# An antibody Fv against an actinomycete C1 family peptidase

Target, a C1 family peptidase from Actinomycetes (possibly a single domain of it): MKHDGVEDPLEEALAQLRPVILVVEVTDQFHWPNGDGIVAVPDVRATVGGYHAVTCVGAANHPVHGRLLLIKNSWGTEWGLGGYCWLPVDYLEGFAVQAAIIDVVSES

Starting Fv: VH: EVQLQQSGTVLARPGASVKMSCEASGYTYTYPVFHWVKQRPGQGLEWIGAIYSLNDYTSYIQKFKGKAKLTAVTSTTSVYMELSSLTNEDSAVYYCTLGVFPTGDTYWGQGTLVTVSA VL: EIVLTQSPVTLSVTPGDSVSLSCRASRDVDNYLHWFQQTSHESPRLLIKYASILASGIPSRFSGSGSGTDFTLSINSVETEDFGMYFCQQSNAKPYTFGGGTKLEIK

Predicted starting complex, target first:
Amino acid sequence: MKHDGVEDPLEEALAQLRPVILVVEVTDQFHWPNGDGIVAVPDVRATVGGYHAVTCVGAANHPVHGRLLLIKNSWGTEWGLGGYCWLPVDYLEGFAVQAAIIDVVSES
Amino acid sequence: EVQLQQSGTVLARPGASVKMSCEASGYTYTYPVFHWVKQRPGQGLEWIGAIYSLNDYTSYIQKFKGKAKLTAVTSTTSVYMELSSLTNEDSAVYYCTLGVFPTGDTYWGQGTLVTVSA
Amino acid sequence: EIVLTQSPVTLSVTPGDSVSLSCRASRDVDNYLHWFQQTSHESPRLLIKYASILASGIPSRFSGSGSGTDFTLSINSVETEDFGMYFCQQSNAKPYTFGGGTKLEIK
């Protein structure tokens, strides 16, 4: 199973309800999630589109696409599903460069 | 079990506005998206738009921009659709649906009948 | 907008017959194609999600196939409760769109 790299620490942080910052390569598929907000995993690498930090705030299993990560982006509400998308874990295997766990607890 | 309860039948005059409600229960999903669908008698289904509960973002088909207004109450699972400047073309059953991502399950309310007559 | 064209418009059958209903998309919708049933004057209900996956509680006589632009809903051995309208719907692009429907009626 293809679960080495950042995937296992990410799942552990999400299980503890801690958001994770991901640095991902921006692809055409990332620019244009589909109607359900799913980002396709590119078949081939195109021209490098640069890197972008996003926040992973959840995960779920899709009956066709497998494990998906709920991503909050900073490109406004017209992008994706009101500013969110579903990013396949397989996207991370090819197009993620870093993950950092946000371990911040607000005090009131 | 997921259930969607819609508000009752509306009789309205041309030019008026109507506001209808949809309340969902029995689900535990963290990112619900509510859709509204129009069905005129003897006709097919027409998607109107969606509201994203997380941030109240709305998306409409072009035909309904300015015609329909979707809103949600932040602390509940209730969503609303207001239709303005009613005409006979607005006479239809209006369904709310809950699209459950990522499983793809979809749940439908019982519909709200709107009748517009002079 | 993605146009979904369903055929036939009407299909008359005897209970026990097996049938296939077609939905063709004007653009590639991958597997983001769903089937709904609407019997009598009730609300639609989900039959098939993502082209081929049975929705919860749906009898196994229903099945779906296809991808891209051509999709089929199959009913093996139609039962009396199956008569009514069948709609396809795509979620690959906003706005979501529905097909015009196929009426399954008793012969």

The site combined a loop at N34–D36, a stretch from A60 to H65, a loop spanning T77–G82, and strand residues L68, L70, Y84 and W86. VL sat mainly over N34–D36 and H62–H65, while VH covered the strands and the L81 loop and also reached H62.

Antibody residues are marked VH or VL and numbered sequentially along each chain; unmarked residues belong to the target. Every structure and outcome here was computed, and none was measured in an assay. Each step was built on, and compared with, the best design so far, called the reference.

## Step 1

The substitutions were VL Y32->R and VL N92->Q. The tyrosine had hydrogen-bonded to N34 and H65 and lain against I38. The asparagine had bonded to N34 and, backbone to backbone, to G35.

The design ranked far lower. No reliable pose emerged, so disturbing both partners of N34 at once is only a possible explanation.

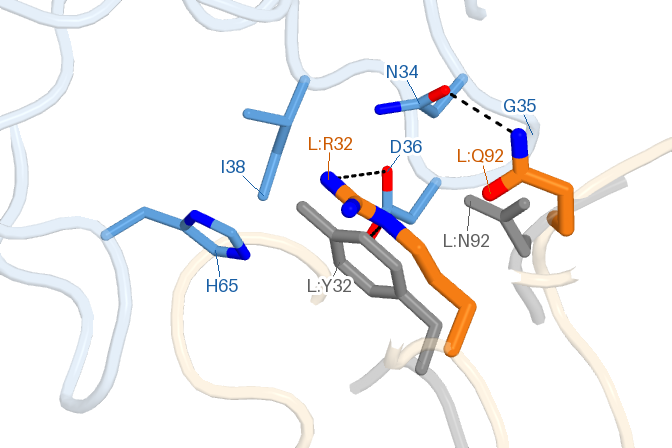
VL Y32->R and VL N92->Q near N34, G35 and H65, with old side chains gray, new ones orange and target residues blue. These views use one predicted model apiece and draw its polar contacts as dashes; the description keeps to bonds found in a majority of the models.

## Step 2

The same two positions changed as VL Y32->F and VL N92->S, along with VH L54->H, whose leucine had rested on Y84.

This was predicted to be severely damaging, again without a trustworthy pose. Phenylalanine lacks the tyrosine hydroxyl and serine has less reach than asparagine, so lost hydrogen bonds may have contributed.

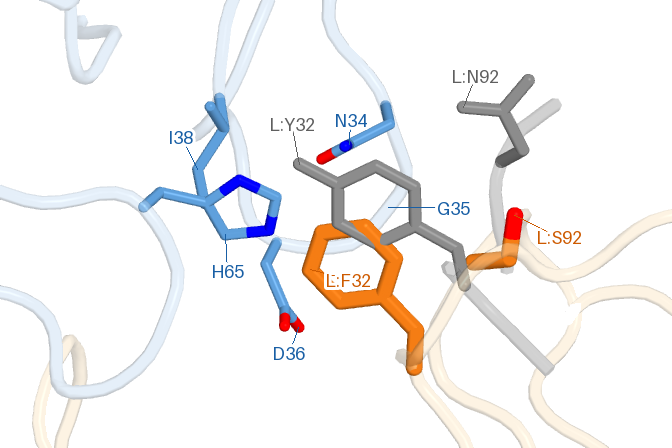
VL Y32->F and VL N92->S beside N34, G35 and H65.

## Step 3

VH L54->I altered the contact with Y84. VH F101->L replaced a CDR-H3 ring that had touched D36, I38, H62, L68 and W86.

The pair ranked higher and became the reference. VH I54 now met L70 and L81 as well as Y84, whereas VH L101 retained only H62, and VL Y32 stopped packing on H65. The branched isoleucine may have fitted the hydrophobic patch better, though either substitution could have supplied the gain.

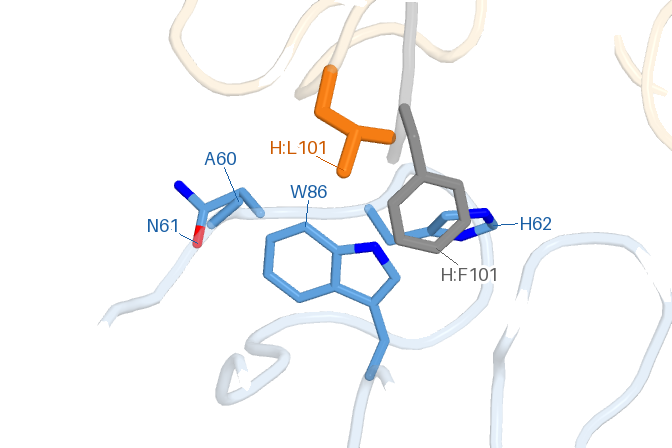
VH F101->L near H62 and W86, with the old binder laid onto the new pose.

## Step 4

VH I54->Y and VH Y57->L changed the residues covering L70, L81 and Y84, and L81 and G82, respectively. VL N31->V and VL A93->T affected residues that only grazed V64 and G35.

The result ranked lower. VH Y54 kept Y84 and bonded to the L81 backbone but left L70, while VH L57 lay on T77 and G82. Neither packed against L81 any longer, a plausible cost. The VL contacts stayed marginal.

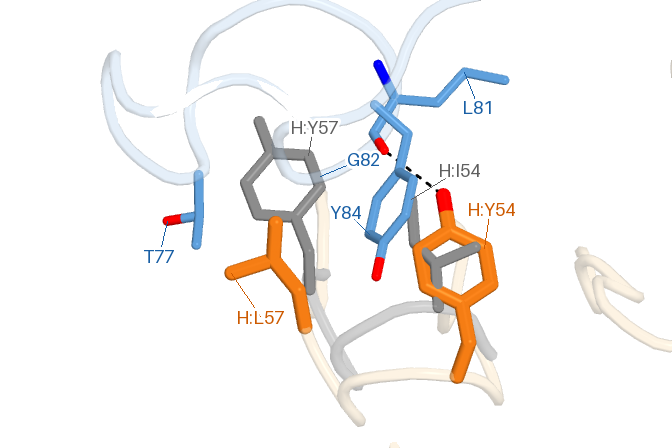
VH I54->Y and VH Y57->L around T77, L81, G82 and Y84, with the old binder laid onto the new pose.

## Step 5

VH Y31->W replaced a ring lying on L70 and W86, and VL Y32->F removed the hydroxyl serving N34 and H65. VL I53->R and VL A93->P changed residues that brushed P63 and V64, and G35, respectively.

The combination ranked much lower. VH W31 traded W86 for Y84, VL F32 packed on N34, D36 and I38 without hydrogen bonds, and VL P93 made no lasting contact. VL R53 bonded to the P63 backbone and touched V64, but this apparently could not offset the losses, which included VH I54's contact with L70.

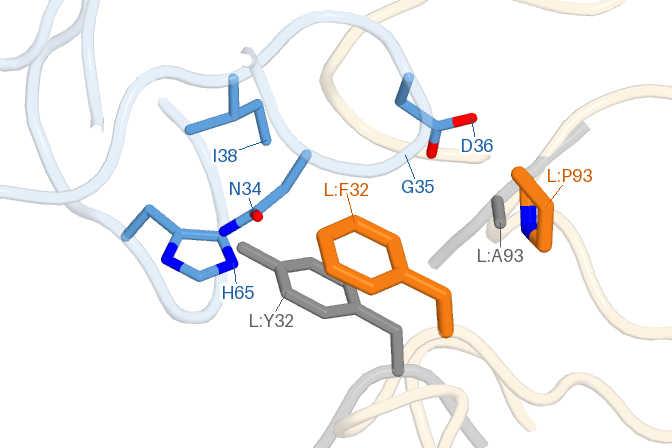
VL Y32->F and VL A93->P beside N34, G35, D36 and H65.

## Step 6

VH Y52->W enlarged the ring on L81. VL Y32->E put an acid in place of the partner of N34, I38 and H65, and VL I53->L changed a marginal neighbour of P63 and V64.

These were predicted to be advantageous, and all were carried forward. VH W52 stayed on L81, perhaps covering it more fully, and VL L53 remained peripheral. VL E32 preserved both hydrogen bonds, although its charge lay near that of D36. Beside the phenylalanine variants, this suggested that accepting hydrogen bonds mattered more here than having a ring.

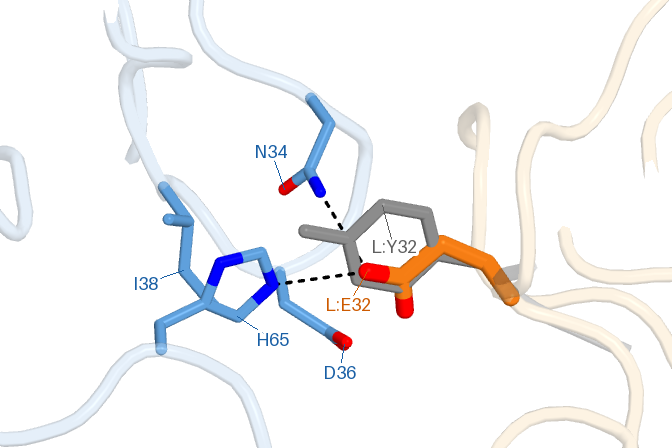
VL Y32->E among N34, D36, I38 and H65.

## Step 7

VH Y31->I, VH W52->M and VH L101->A shrank side chains that had covered A60, L70 and W86; L81; and H62, respectively. VL A93->S changed a glancing contact with G35.

The design fell far below the reference, and its pose shifted. VH I31 kept only L70, VH M52 stayed on L81, VH A101 moved to W86, and VL S93 stayed marginal. VH I54 lost L70 and L81, and VH N55 lost its bond to the L81 backbone. Removing so much bulk probably unseated VH.

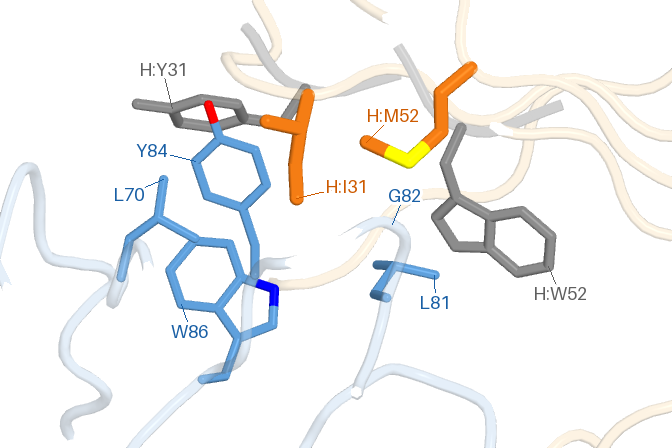
VH Y31->I and VH W52->M near L70, L81 and W86, with the old binder laid onto the new pose.

## Step 8

VH Y57->W enlarged the ring over L81 and G82, while VL N92->S changed a residue holding G35 through its backbone.

The pair was predicted to be damaging. VL S92 kept that bond, and VH W57 kept its packing and added a bond to the T77 backbone. However, VH I54 came off L70 and L81, and VH N55 released L81. The larger ring may have gained its bond at its neighbours' expense.

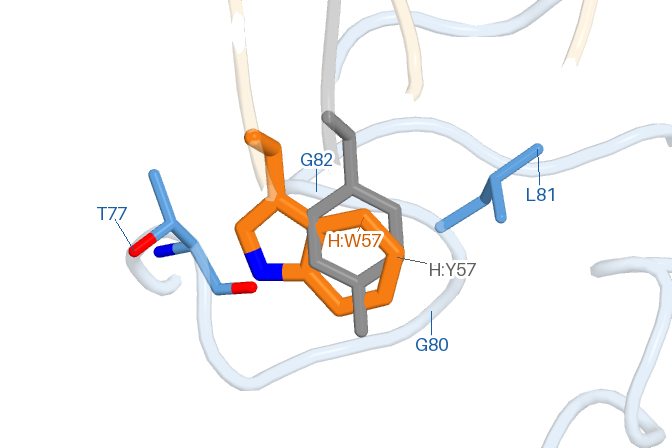
VH Y57->W beside T77, L81 and G82.

## Step 9

VH T30->W and VH G104->W added bulk where the threonine had no stable contact and the glycine only skimmed P63.

This ranked far lower. VH W30 just reached L17, while VH W104 bonded to the N61 backbone and packed against H62, P63, L68 and W86. Meanwhile VH Y31 lost W86, and VH I54 lost L70 and L81, suggesting that the new bulk displaced more useful contacts.

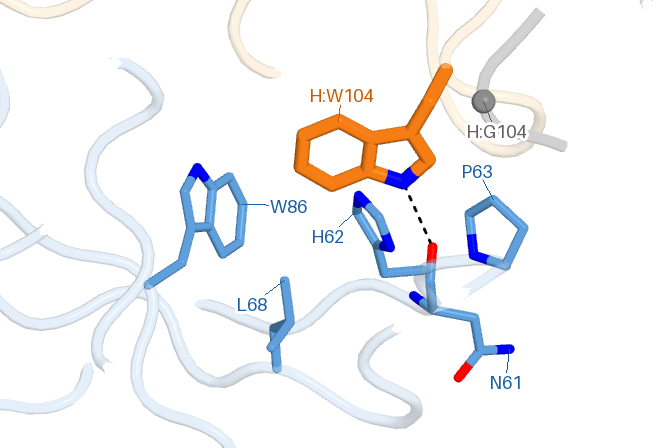
VH G104->W among N61, H62, P63, L68 and W86.

## Step 10

VH Y31->L, VH Y57->R and VH L101->Y altered the contacts with A60, L70 and W86; L81 and G82; and H62, respectively. VL Y50->R replaced a tyrosine that had hydrogen-bonded to H62 and lain along H62–V64.

The set was predicted to be highly damaging, and no pose could be trusted. Three interface tyrosines had gone together, so the cause could not be localized.

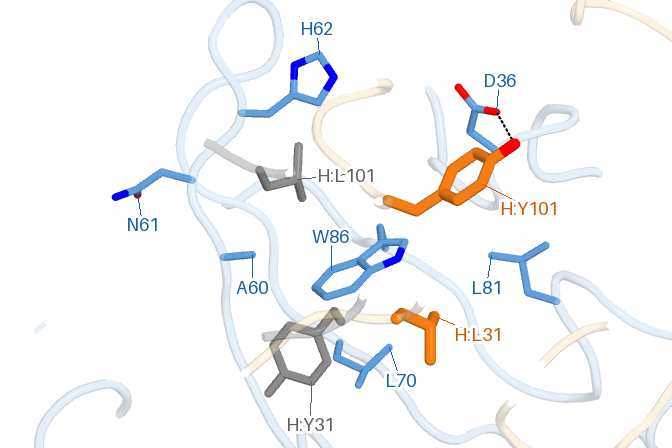
VH Y31->L and VH L101->Y near A60, H62, L70 and W86.

## Step 11

VH Y57->F removed the hydroxyl from the ring on L81 and G82, and VL Y50->N shortened the side chain spanning H62–V64.

The design ranked much lower. VL N50 touched only V64, probably being too short to hold H62 and P63. VH F57 lay on T77 and G82 without L81, and both VH I54 and VH N55 lost L81 too. Two parts of the interface had thus loosened together.

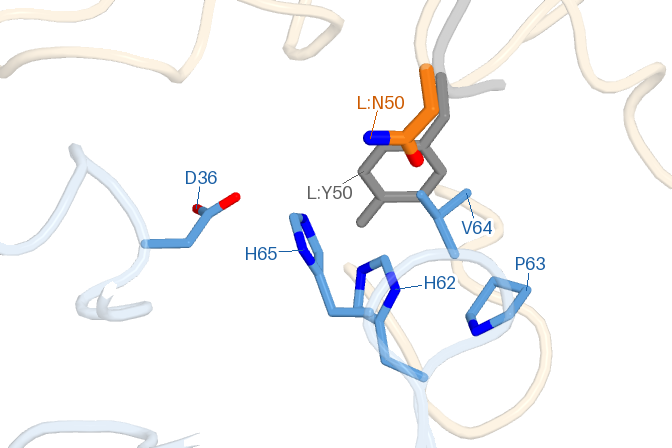
VL Y50->N beside H62, P63 and V64.

## Step 12

VH Y29->E changed a residue without a steady partner, and VL N92->F one with a backbone bond to G35. VL Y96->I replaced a tyrosine that had packed on G35 and bonded to its backbone and to D36.

A large drop in rank followed. VH E29 remained uninvolved and VL F92 kept the backbone bond, but VL I96 lost steady contact. Leaving D36 without this polar partner was a likely cost, alongside VH I54's loss of L81 and Y84.

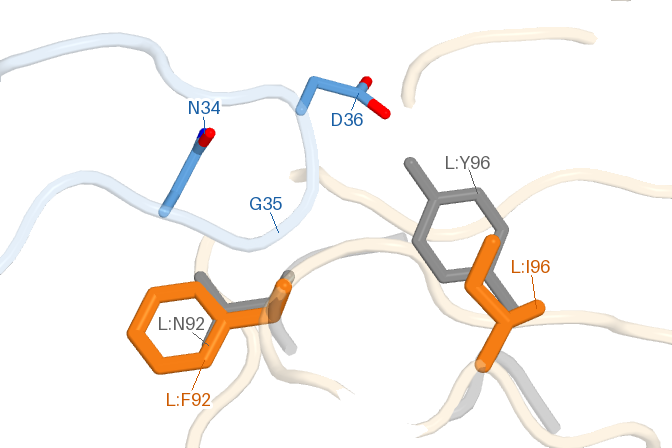
VL N92->F and VL Y96->I at N34, G35 and D36.

## Step 13

VH Y31->N removed the ring on A60, L70 and W86. VH P102->L and VH G104->S changed residues resting on N61 and skimming P63, and VL Y96->D replaced the partner of G35 and D36.

These were predicted to be strongly damaging, with no dependable pose. An aspartate facing D36 and poorer cover of the hydrophobic strands were both reasonable suspects.

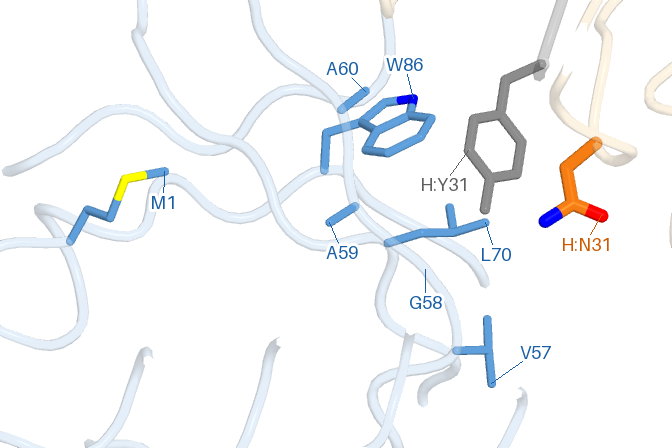
VH Y31->N near A60, L70 and W86.

## Step 14

VH P102->E replaced the proline on N61. VL K94->L changed a residue lying on G35, and VL Y96->K again altered the partner of G35 and D36.

The combination was predicted to be tolerated, ranking about level, and the reference stayed. VH E102 only grazed A60–P63, VL L94 kept G35, and VH L101 gained L68 and W86. VL K96 formed a salt bridge with D36, although VL S91 lost its hydrogen bond there. Unlike isoleucine or aspartate, lysine could apparently stand in for the tyrosine by complementing the acid.

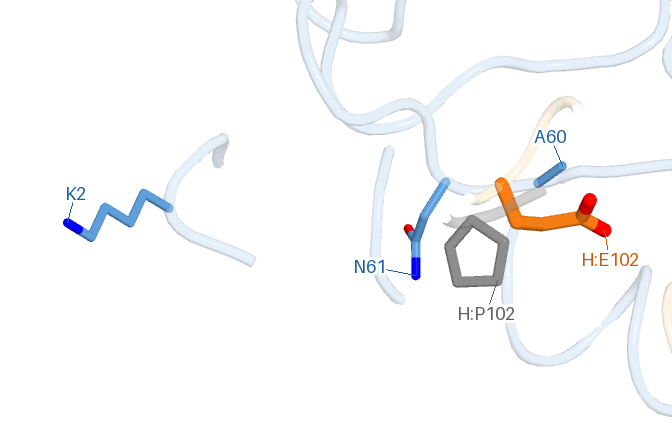
VH P102->E near A60 and N61.

## Step 15

VH P102->E, at the N61 contact, was combined with VL D30->S, VL N31->V and VL K94->R. The aspartate had lacked a stable partner, the asparagine had brushed V64, and the lysine had rested on G35.

This design ranked higher and became the reference. VL R94 kept its packing and bonded to the backbones of G35 and G80, while the other new side chains made little or no contact. VH L101 gained W86, and VL E32 lost its bond to N34. An arginine bridging two loops was the most visible explanation, though its effect was not isolated.

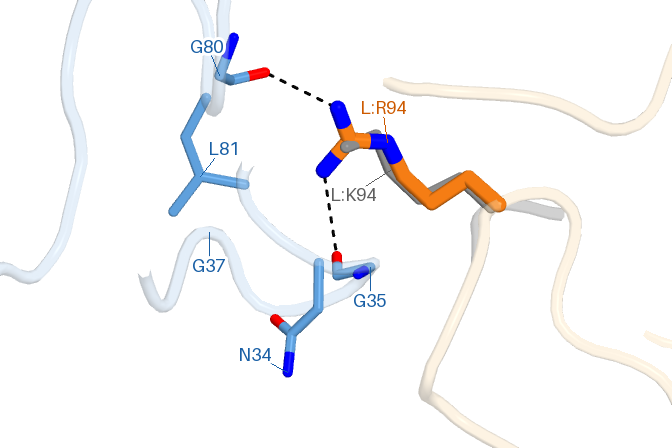
VL K94->R near G35 and G80.

## Step 16

VH D56->L and VH D105->E changed two residues without steady target contacts.

The ranking was essentially unchanged, and the reference was retained. Neither new side chain engaged the target, which probably explained the indifference.

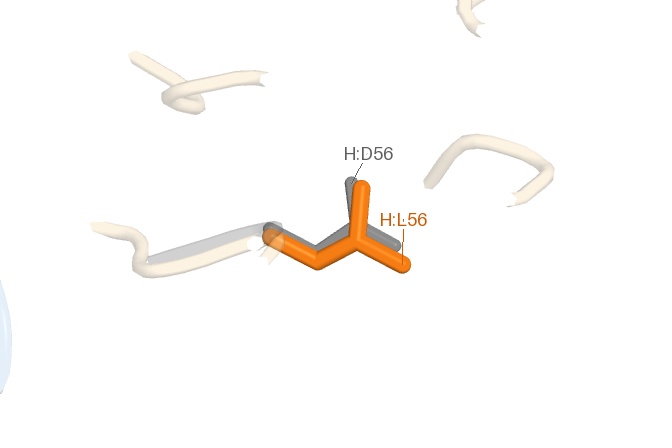
VH D56->L, with no target residue close enough to be drawn.

## The resulting design

The step 15 design was best overall, ranking far above the start with a confidently predicted interface. It carried VH Y52->W, L54->I, F101->L and P102->E, and VL D30->S, N31->V, Y32->E, I53->L and K94->R.

Its sequence: VH: EVQLQQSGTVLARPGASVKMSCEASGYTYTYPVFHWVKQRPGQGLEWIGAIWSINDYTSYIQKFKGKAKLTAVTSTTSVYMELSSLTNEDSAVYYCTLGVLETGDTYWGQGTLVTVSA VL: EIVLTQSPVTLSVTPGDSVSLSCRASRDVSVELHWFQQTSHESPRLLIKYASLLASGIPSRFSGSGSGTDFTLSINSVETEDFGMYFCQQSNARPYTFGGGTKLEIK

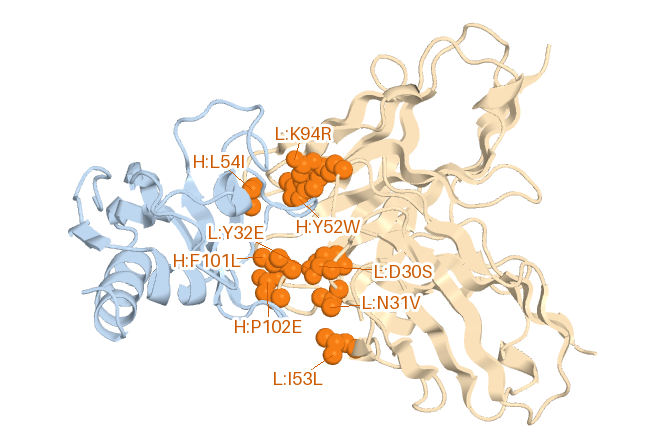
The final complex, with the target pale blue, the binder pale orange and side chains that differ from the start as orange spheres.

## What this target wants

Because substitutions always came in groups, the preferences at single positions are inferences. On the hydrophobic face, the predictions favored VH Y31 over A60, L70 and W86, aromatic VH W52 and Y57 around L81, and VH I54 spanning L70, L81 and Y84, with VH N55 bonding to the L81 backbone. A medium-sized leucine at VH 101 sufficed for H62, L68 and W86.

At the loops, they favored matched polar groups: an acceptor at VL 32 for H65, VL Y50 for H62, and VL S91 with tyrosine, or possibly lysine, at VL 96 for D36. VL N92 held G35 through its backbone, and VL R94 linked G35 to G80.

The predictions disfavored designs that replaced VH Y31, VH Y57, VL Y50 or VL N92, put a nonpolar or acidic residue at VL 96, or added bulk at VH 104. Above all, new contacts were not favored when they came with VH I54 slipping off L81.